Biochemist: The target is a transcriptional regulator with an XRE-family HTH domain from Mucilaginibacter sp. SG538B: MGARKKAKPVTETEKEYFKRMGARLKFYRLLRGYTNYEAFANEFDFPRSTYGKYERGANITLLTLNRILKALEVEYDEFHSGLNSDSSD

The starting antibody Fv has heavy (HC) and light (LC) chains, each numbered sequentially: VH: EVQLVESGGGLVQPGGSLRLSCAASGFTISGYLMHWVRQAPGKGLEWVASINLGGSLTSYADSVKGRFTISADTSKNTAYLQMNSLRAEDTAVYYCARDTTFFKGTELLPLTDYWGQGTLVTVSS VL: DIQMTQSPSSLSASVGDRVTITCRASQSVEDWFAWYQQKPGSAPSLLIYSASYLQSGVPSRFSGSRSGTDFTLTISSLQPEDFATYYCQQTVRGPPRTFGQGTKVEIK

A model of the two together, with the target as the first chain:
Amino acid sequence: MGARKKAKPVTETEKEYFKRMGARLKFYRLLRGYTNYEAFANEFDFPRSTYGKYERGANITLLTLNRILKALEVEYDEFHSGLNSDSSD
Amino acid sequence: EVQLVESGGGLVQPGGSLRLSCAASGFTISGYLMHWVRQAPGKGLEWVASINLGGSLTSYADSVKGRFTISADTSKNTAYLQMNSLRAEDTAVYYCARDTTFFKGTELLPLTDYWGQGTLVTVSS
Amino acid sequence: DIQMTQSPSSLSASVGDRVTITCRASQSVEDWFAWYQQKPGSAPSLLIYSASYLQSGVPSRFSGSRSGTDFTLTISSLQPEDFATYYCQQTVRGPPRTFGQGTKVEIK
Repeated sequence: MGARKKAKPVTETEKEYFKRMGARLKFYRLLRGYTNYEAFANEFDFPRSTYGKYERGANITLLTLNRILKALEVEYDEFHSGLNSDSSD
Repeated sequence: EVQLVESGGGLVQPGGSLRLSCAASGFTISGYLMHWVRQAPGKGLEWVASINLGGSLTSYADSVKGRFTISADTSKNTAYLQMNSLRAEDTAVYYCARDTTFFKGTELLPLTDYWGQGTLVTVSS
Repeated sequence: DIQMTQSPSSLSASVGDRVTITCRASQSVEDWFAWYQQKPGSAPSLLIYSASYLQSGVPSRFSGSRSGTDFTLTISSLQPEDFATYYCQQTVRGPPRTFGQGTKVEIK
């Protein structure tokens, strides 16, 4: 009898990574001149409450992230640089 | 060591053009936000233009829109400011500067950590 | 655009004095805010980033704080080399990345 394993809980390190992603999304949104995330979300057709959660560190699918980065005009490699380290670049 | 060296300033007549260069060394500009900031004689600092090389986003102060163009050549590790239709009020020292970010825990900390020495542009008849 | 209102425009103080410079943002910039020192004939240099973090090499007599949209630079004991002009800047927004008007600190 095979038992299906439950997904492991999100670790503190994984939560930190998503919060860093959210902070970097907010940084690039502000760089584009959108002071309020609702205005950004509305203009690019993202659900406002869901987009706000991404900036606060909610888990995000790769597909959704790529669509947001396209709207922000940010390259994938630039966005991910340094998210796993505490060192300044 | 990180360095930014501006060049291309000089004396020019109103309506003329100049191209400023900001040669970077000790880092690769392709991952940074680069700025031009100017300071008229005896006056404060005024942001002029920015380029985000990671996203190809450019932006300009209203006072220079349509006359100035910021650009970069990543193969030469150099940012540029093309200045056209120059006016007397464009007379200033022009600085280039680098923005970076890093994390402390989950906190994103942006900063402008390096400035060049500046290059003087004088627009006078 | 975010206006950065800096005060005072100038001040005179003696060596050893506690000096306070304030800057008010016209709307929230959170902690993405910087202070710069500029000595005559030189480029600006970073003192404080993210409202309160001291840049490497800056003496510990400098400190920064935020209360809402009000930002404060403090020099706890003024030294002769602190004679300079100080600028605040909001660093969270794209263009324009606005500066305060500057505060000239003169030593009596």

Structural biologist: Every structure and outcome here is a computed prediction, not a measurement.

Biochemist: Do R to S at HC position 98 and G to Y at HC 105 leave binding better or worse than our reference, the starting design?

Structural biologist: Far worse, by prediction. HC R98 grazes target D89, and HC G105 makes a backbone hydrogen bond to target R20. The mutant has no reliable pose. Tyrosine may not fit where glycine approaches so closely, but either mutation could be responsible.

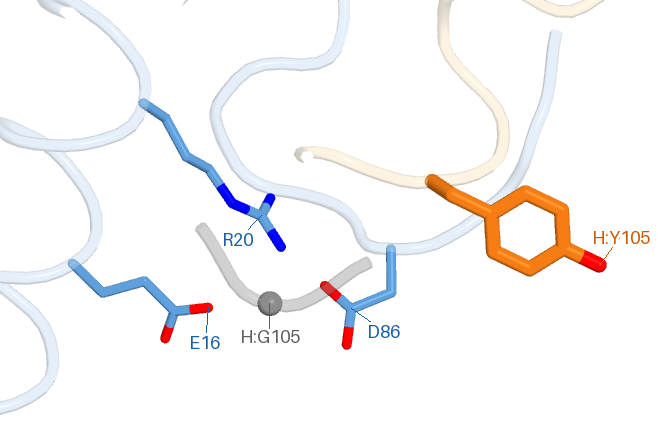
G to Y at HC 105, overlaid on the reference pose, with the old residue gray, the new orange, and target E16, R20 and D86 blue. Dashes in these pictures mark polar contacts in a single prediction; the description keeps to bonds found in a majority of the models.

Biochemist: Does binding strengthen with L to F at HC 57, T to D at HC 106, P to D at HC 110 and P to R at LC 95?

Structural biologist: No, predicted binding gets much weaker, with no dependable placement. In the reference, HC L57 lies against target R32, and HC T106 against target E16 and K19. HC P110 brushes target F27 and LC P95 brushes target L31, hydrophobic neighbours that may tolerate new charges poorly.

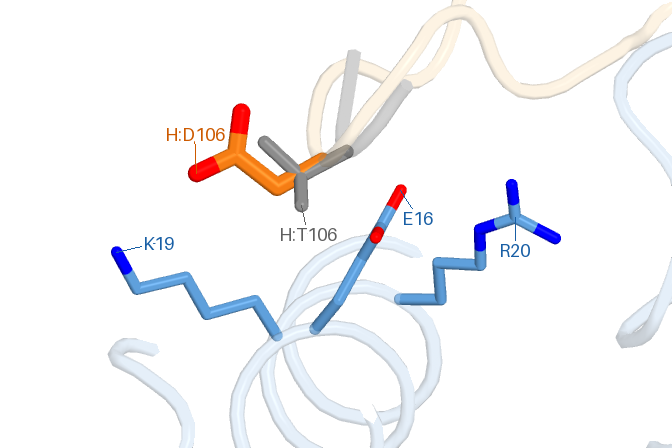
T to D at HC 106, beside target E16, K19 and R20.

Biochemist: Characterise the HC mutant with G to Y at 54, G to H at 55, T to R at 100 and F to Q at 103.

Structural biologist: Severely impaired predicted binding, and an uncertain pose. In the reference, HC G54 skims target E75 and E78, the HC G55 backbone bonds to that E78, and HC T100 has no stable contact. HC F103 rests on target R20 and L83, so losing its ring may contribute.

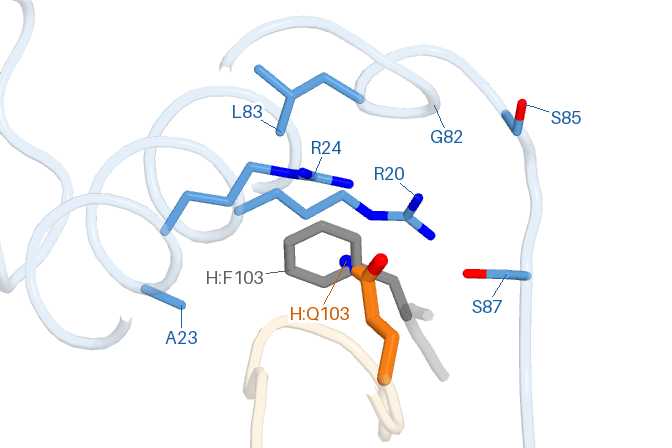
F to Q at HC 103, near target R20, R24 and L83.

Biochemist: How does a mutant fare with G to S at HC 105, E to V at LC 30, R to E at LC 93 and G to L at LC 94?

Structural biologist: It is predicted to fare far worse, without a trustworthy pose. Valine cannot keep the salt bridge from LC E30 to target K26. Also at risk are the packing of LC R93 on target T35, and the backbone bonds from HC G105 to target R20 and LC G94 to target L30.

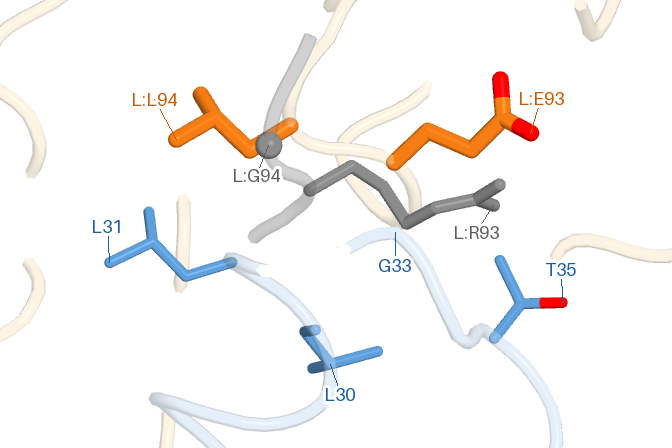
G to L at LC 94 and R to E at LC 93, with target L30, L31 and T35.

Biochemist: Is binding better or worse with Q to L at LC 27 and G to L at LC 94?

Structural biologist: Neither; predicted binding looks about equal, and the reference stays. LC 27 loses a glancing contact with target T35, while LC 94 trades its backbone bond with target L30 for packing against target L31. That leucine alone therefore probably doesn't explain the previous result.

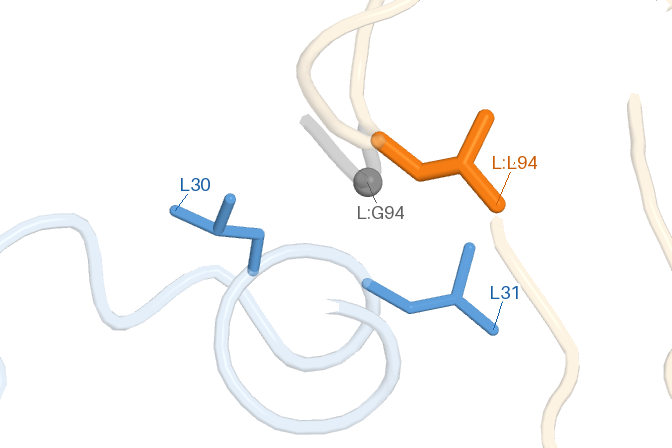
G to L at LC 94, beside target L30 and L31.

Biochemist: Do the HC mutations G to A at 54, G to R at 55 and G to S at 105 strengthen binding?

Structural biologist: No, modelled binding is far weaker, and no pose is convincing. HC G54 and G55 sit by target E78, and HC G105 bonds to target R20. Glycine permits turns that other residues strain to adopt, so a loop may be distorted.

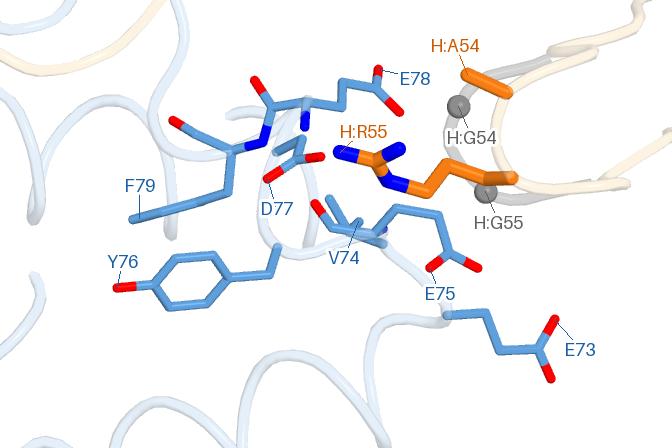
G to R at HC 55 and G to A at HC 54, overlaid on the reference pose near target V74, E75 and E78.

Biochemist: Characterise the HC combination of L to R at 33, R to I at 98 and F to L at 103.

Structural biologist: Greatly impaired binding is predicted, with the placement unresolved. A charge replaces HC L33 against hydrophobic target L31, HC 103 loses its ring beside target R20 and L83, and HC 98 loses the arginine near target D89. Any of these could matter.

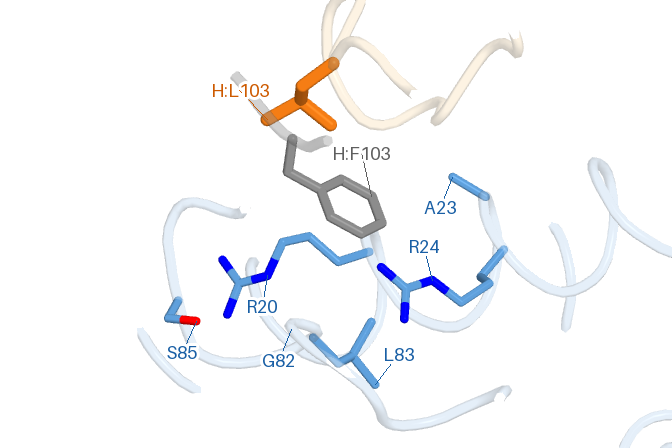
F to L at HC 103, with target R20, R24 and L83.

Biochemist: How do T to R at HC 100 and V to F at LC 92 fare?

Structural biologist: They fare better in the prediction, and this mutant becomes the reference. LC V92 touches target L30; phenylalanine keeps that contact and reaches target T35. HC 100 goes from no stable contact to grazing target S88. The ring's wider coverage seems the likelier cause, though neither mutation is isolated.

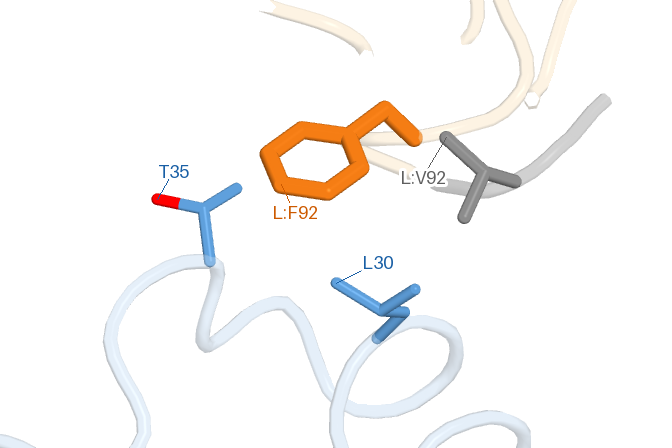
V to F at LC 92, beside target L30 and T35.

Biochemist: Tell me whether T to Y at HC 106 with F to E at LC 92 binds better or worse.

Structural biologist: Much worse, as modelled, with no credible pose. Glutamate puts a charge where LC F92 covers target L30 and T35, which probably suits that leucine poorly. Tyrosine may also crowd the place HC T106 occupies against target E16 and K19.

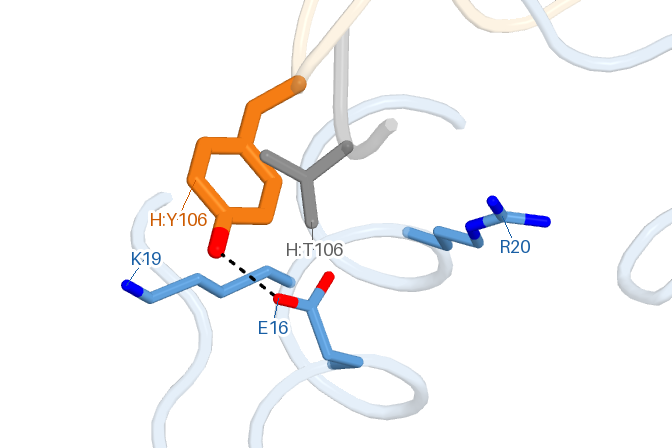
T to Y at HC 106, near target E16, K19 and R20.

Biochemist: Does binding strengthen with S to R at HC 56, T to E at HC 101, T to H at HC 106 and E to D at LC 30?

Structural biologist: No, computed binding is far weaker despite new contacts. HC 101 stays on target F27 and adds a salt bridge to target R24. HC 106 keeps its packing and gains hydrogen bonds to target E16. However, HC 56 loses its faint contact with target E73, and LC 30 loses the bridge to target K26, perhaps because aspartate is shorter. The contacts don't fully explain so large a drop.

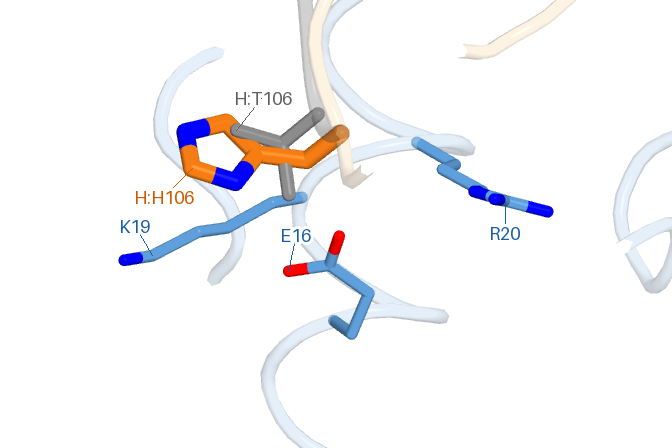
T to H at HC 106, with target E16, K19 and R20.

Biochemist: Characterise L to F at HC 33, F to L at HC 103, G to D at HC 105 and E to M at LC 30.

Structural biologist: Heavily impaired predicted binding, with no settled pose. The mutations alter the partners of target L31, L83, R20 and K26 together. Methionine cannot form the salt bridge, and aspartate may strain the loop at HC 105, but the causes are inseparable.

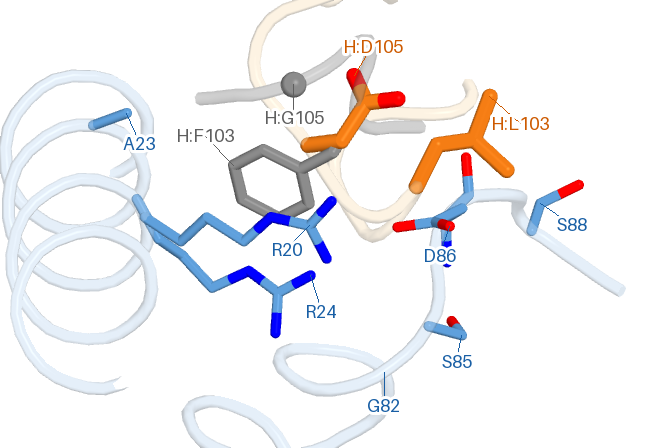
F to L at HC 103 and G to D at HC 105, overlaid on the reference pose near target R20, R24 and D86.

Biochemist: How does the HC mutant with N to Y at 52, F to K at 102 and F to Q at 103 fare?

Structural biologist: It is predicted to fare worse. HC 52 keeps target L31, adding packing on target Y28 and a hydrogen bond to target E78. But HC 102 lets go of target S88, and HC 103 retains target R20 while losing L83. Elsewhere, HC T106 gains target R20 and HC L108 loses target A23. The lost packing may outweigh the gains.

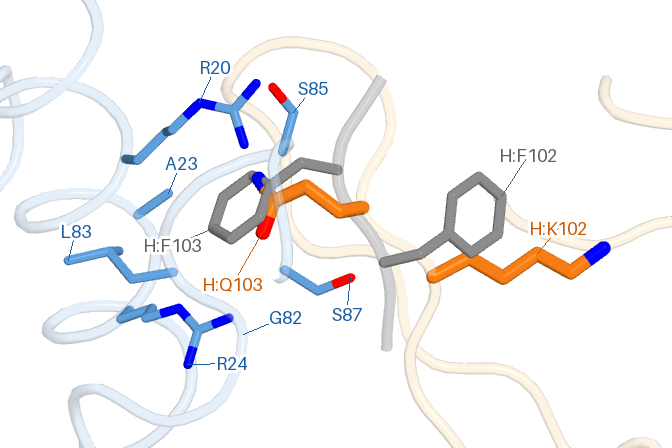
F to Q at HC 103 and F to K at HC 102, with target R20, R24 and L83.

Biochemist: Is binding better or worse with L to F at HC 108, P to W at HC 110 and W to Y at LC 32?

Structural biologist: Better, by prediction, so all three join the reference. HC F108 keeps the leucine's contacts with target A23, R24 and F27. Where proline only brushes target F27, HC W110 lies against both F27 and L30, while LC 32 shifts from that pair to target K26. HC F103 also gains target R24, and the HC G55 backbone regains its bond to target E78. Together, the rings plausibly cover this helix more fully.

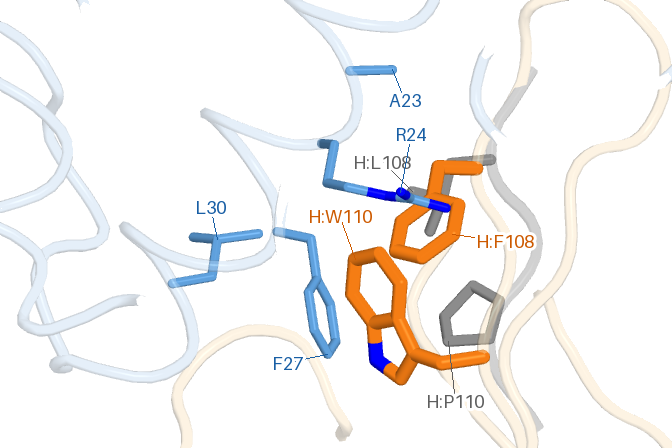
L to F at HC 108 and P to W at HC 110, with target A23, R24, F27 and L30.

Biochemist: Do the HC mutations G to K at 54, S to N at 56, F to T at 102 and F to K at 103 strengthen binding?

Structural biologist: No, expected binding is much weaker, and the pose is unreliable. HC 54, 56 and 102 make little or no contact in the reference, whereas HC F103 nestles against target R20, R24 and L83. Lysine there may be repelled by the arginines.

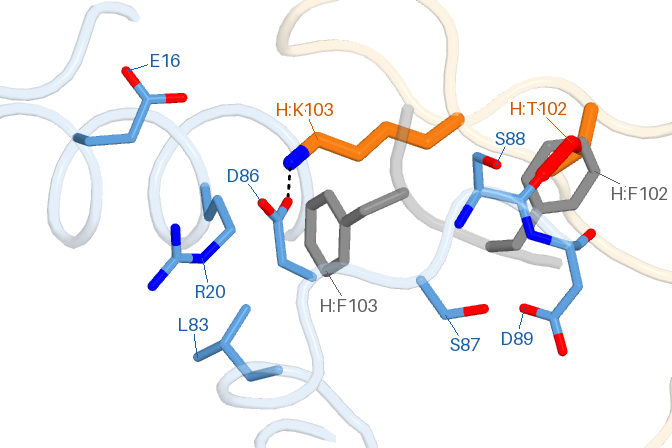
F to K at HC 103 and F to T at HC 102, near target R20, L83 and S88.

Biochemist: Characterise the HC mutant with G to K at 54, G to L at 55, R to T at 100 and F to Y at 103.

Structural biologist: Improved predicted binding, making it the reference. HC Y103 preserves the ring's packing and adds hydrogen bonds to target R24 and the target R20 backbone. HC 55 exchanges its backbone bond to target E78 for one to target R32, and its leucine meets target Y28 and V74. HC K54 only grazes target E78. These gains apparently outweigh HC 100 leaving target D89, and HC N52 leaving target L31 and E78, though no single mutation can take the credit.

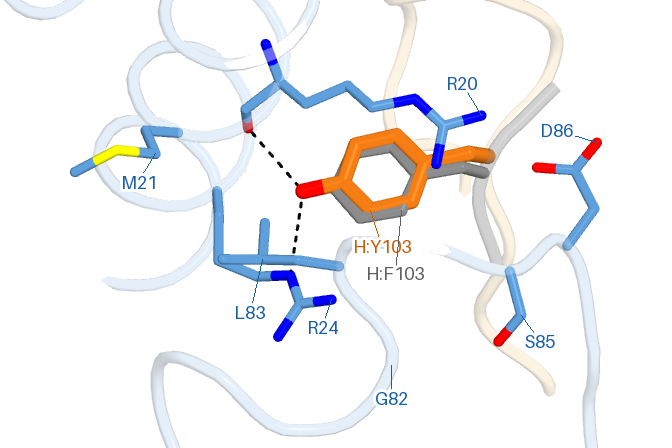
F to Y at HC 103, with target R20, R24 and L83.

Biochemist: Which design is best overall?

Structural biologist: This last reference, predicted to bind far better than the start. It carries HC K54, L55, Y103, F108 and W110, plus LC Y32 and F92, with HC 100 back to threonine: VH: EVQLVESGGGLVQPGGSLRLSCAASGFTISGYLMHWVRQAPGKGLEWVASINLKLSLTSYADSVKGRFTISADTSKNTAYLQMNSLRAEDTAVYYCARDTTFYKGTEFLWLTDYWGQGTLVTVSS VL: DIQMTQSPSSLSASVGDRVTITCRASQSVEDYFAWYQQKPGSAPSLLIYSASYLQSGVPSRFSGSRSGTDFTLTISSLQPEDFATYYCQQTFRGPPRTFGQGTKVEIK

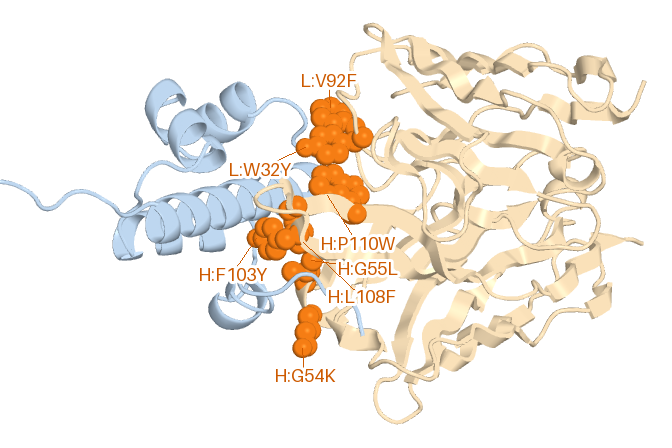
The final complex, with the target pale blue, the binder pale orange and side chains that differ from the start as orange spheres.

Biochemist: What does this target want from a binder?

Structural biologist: The predictions favor aromatic coverage around target F27 and L30, supplied by HC F108, HC W110, LC Y32 and LC F92. They favor a ring at HC 103 against target R20, R24 and L83, where tyrosine can also hydrogen-bond. Leucines at HC 33, 55 and 57 cover the patch around target Y28, L31, R32 and V74.

They also favor keeping HC G105 at target R20, HC T106 against target E16 and K19, and LC E30 paired with target K26. They argue against replacing those residues, removing the ring at HC 103, or putting charges at HC 33, HC 110 or LC 92. Because the mutations come in combinations, each individual preference remains an inference.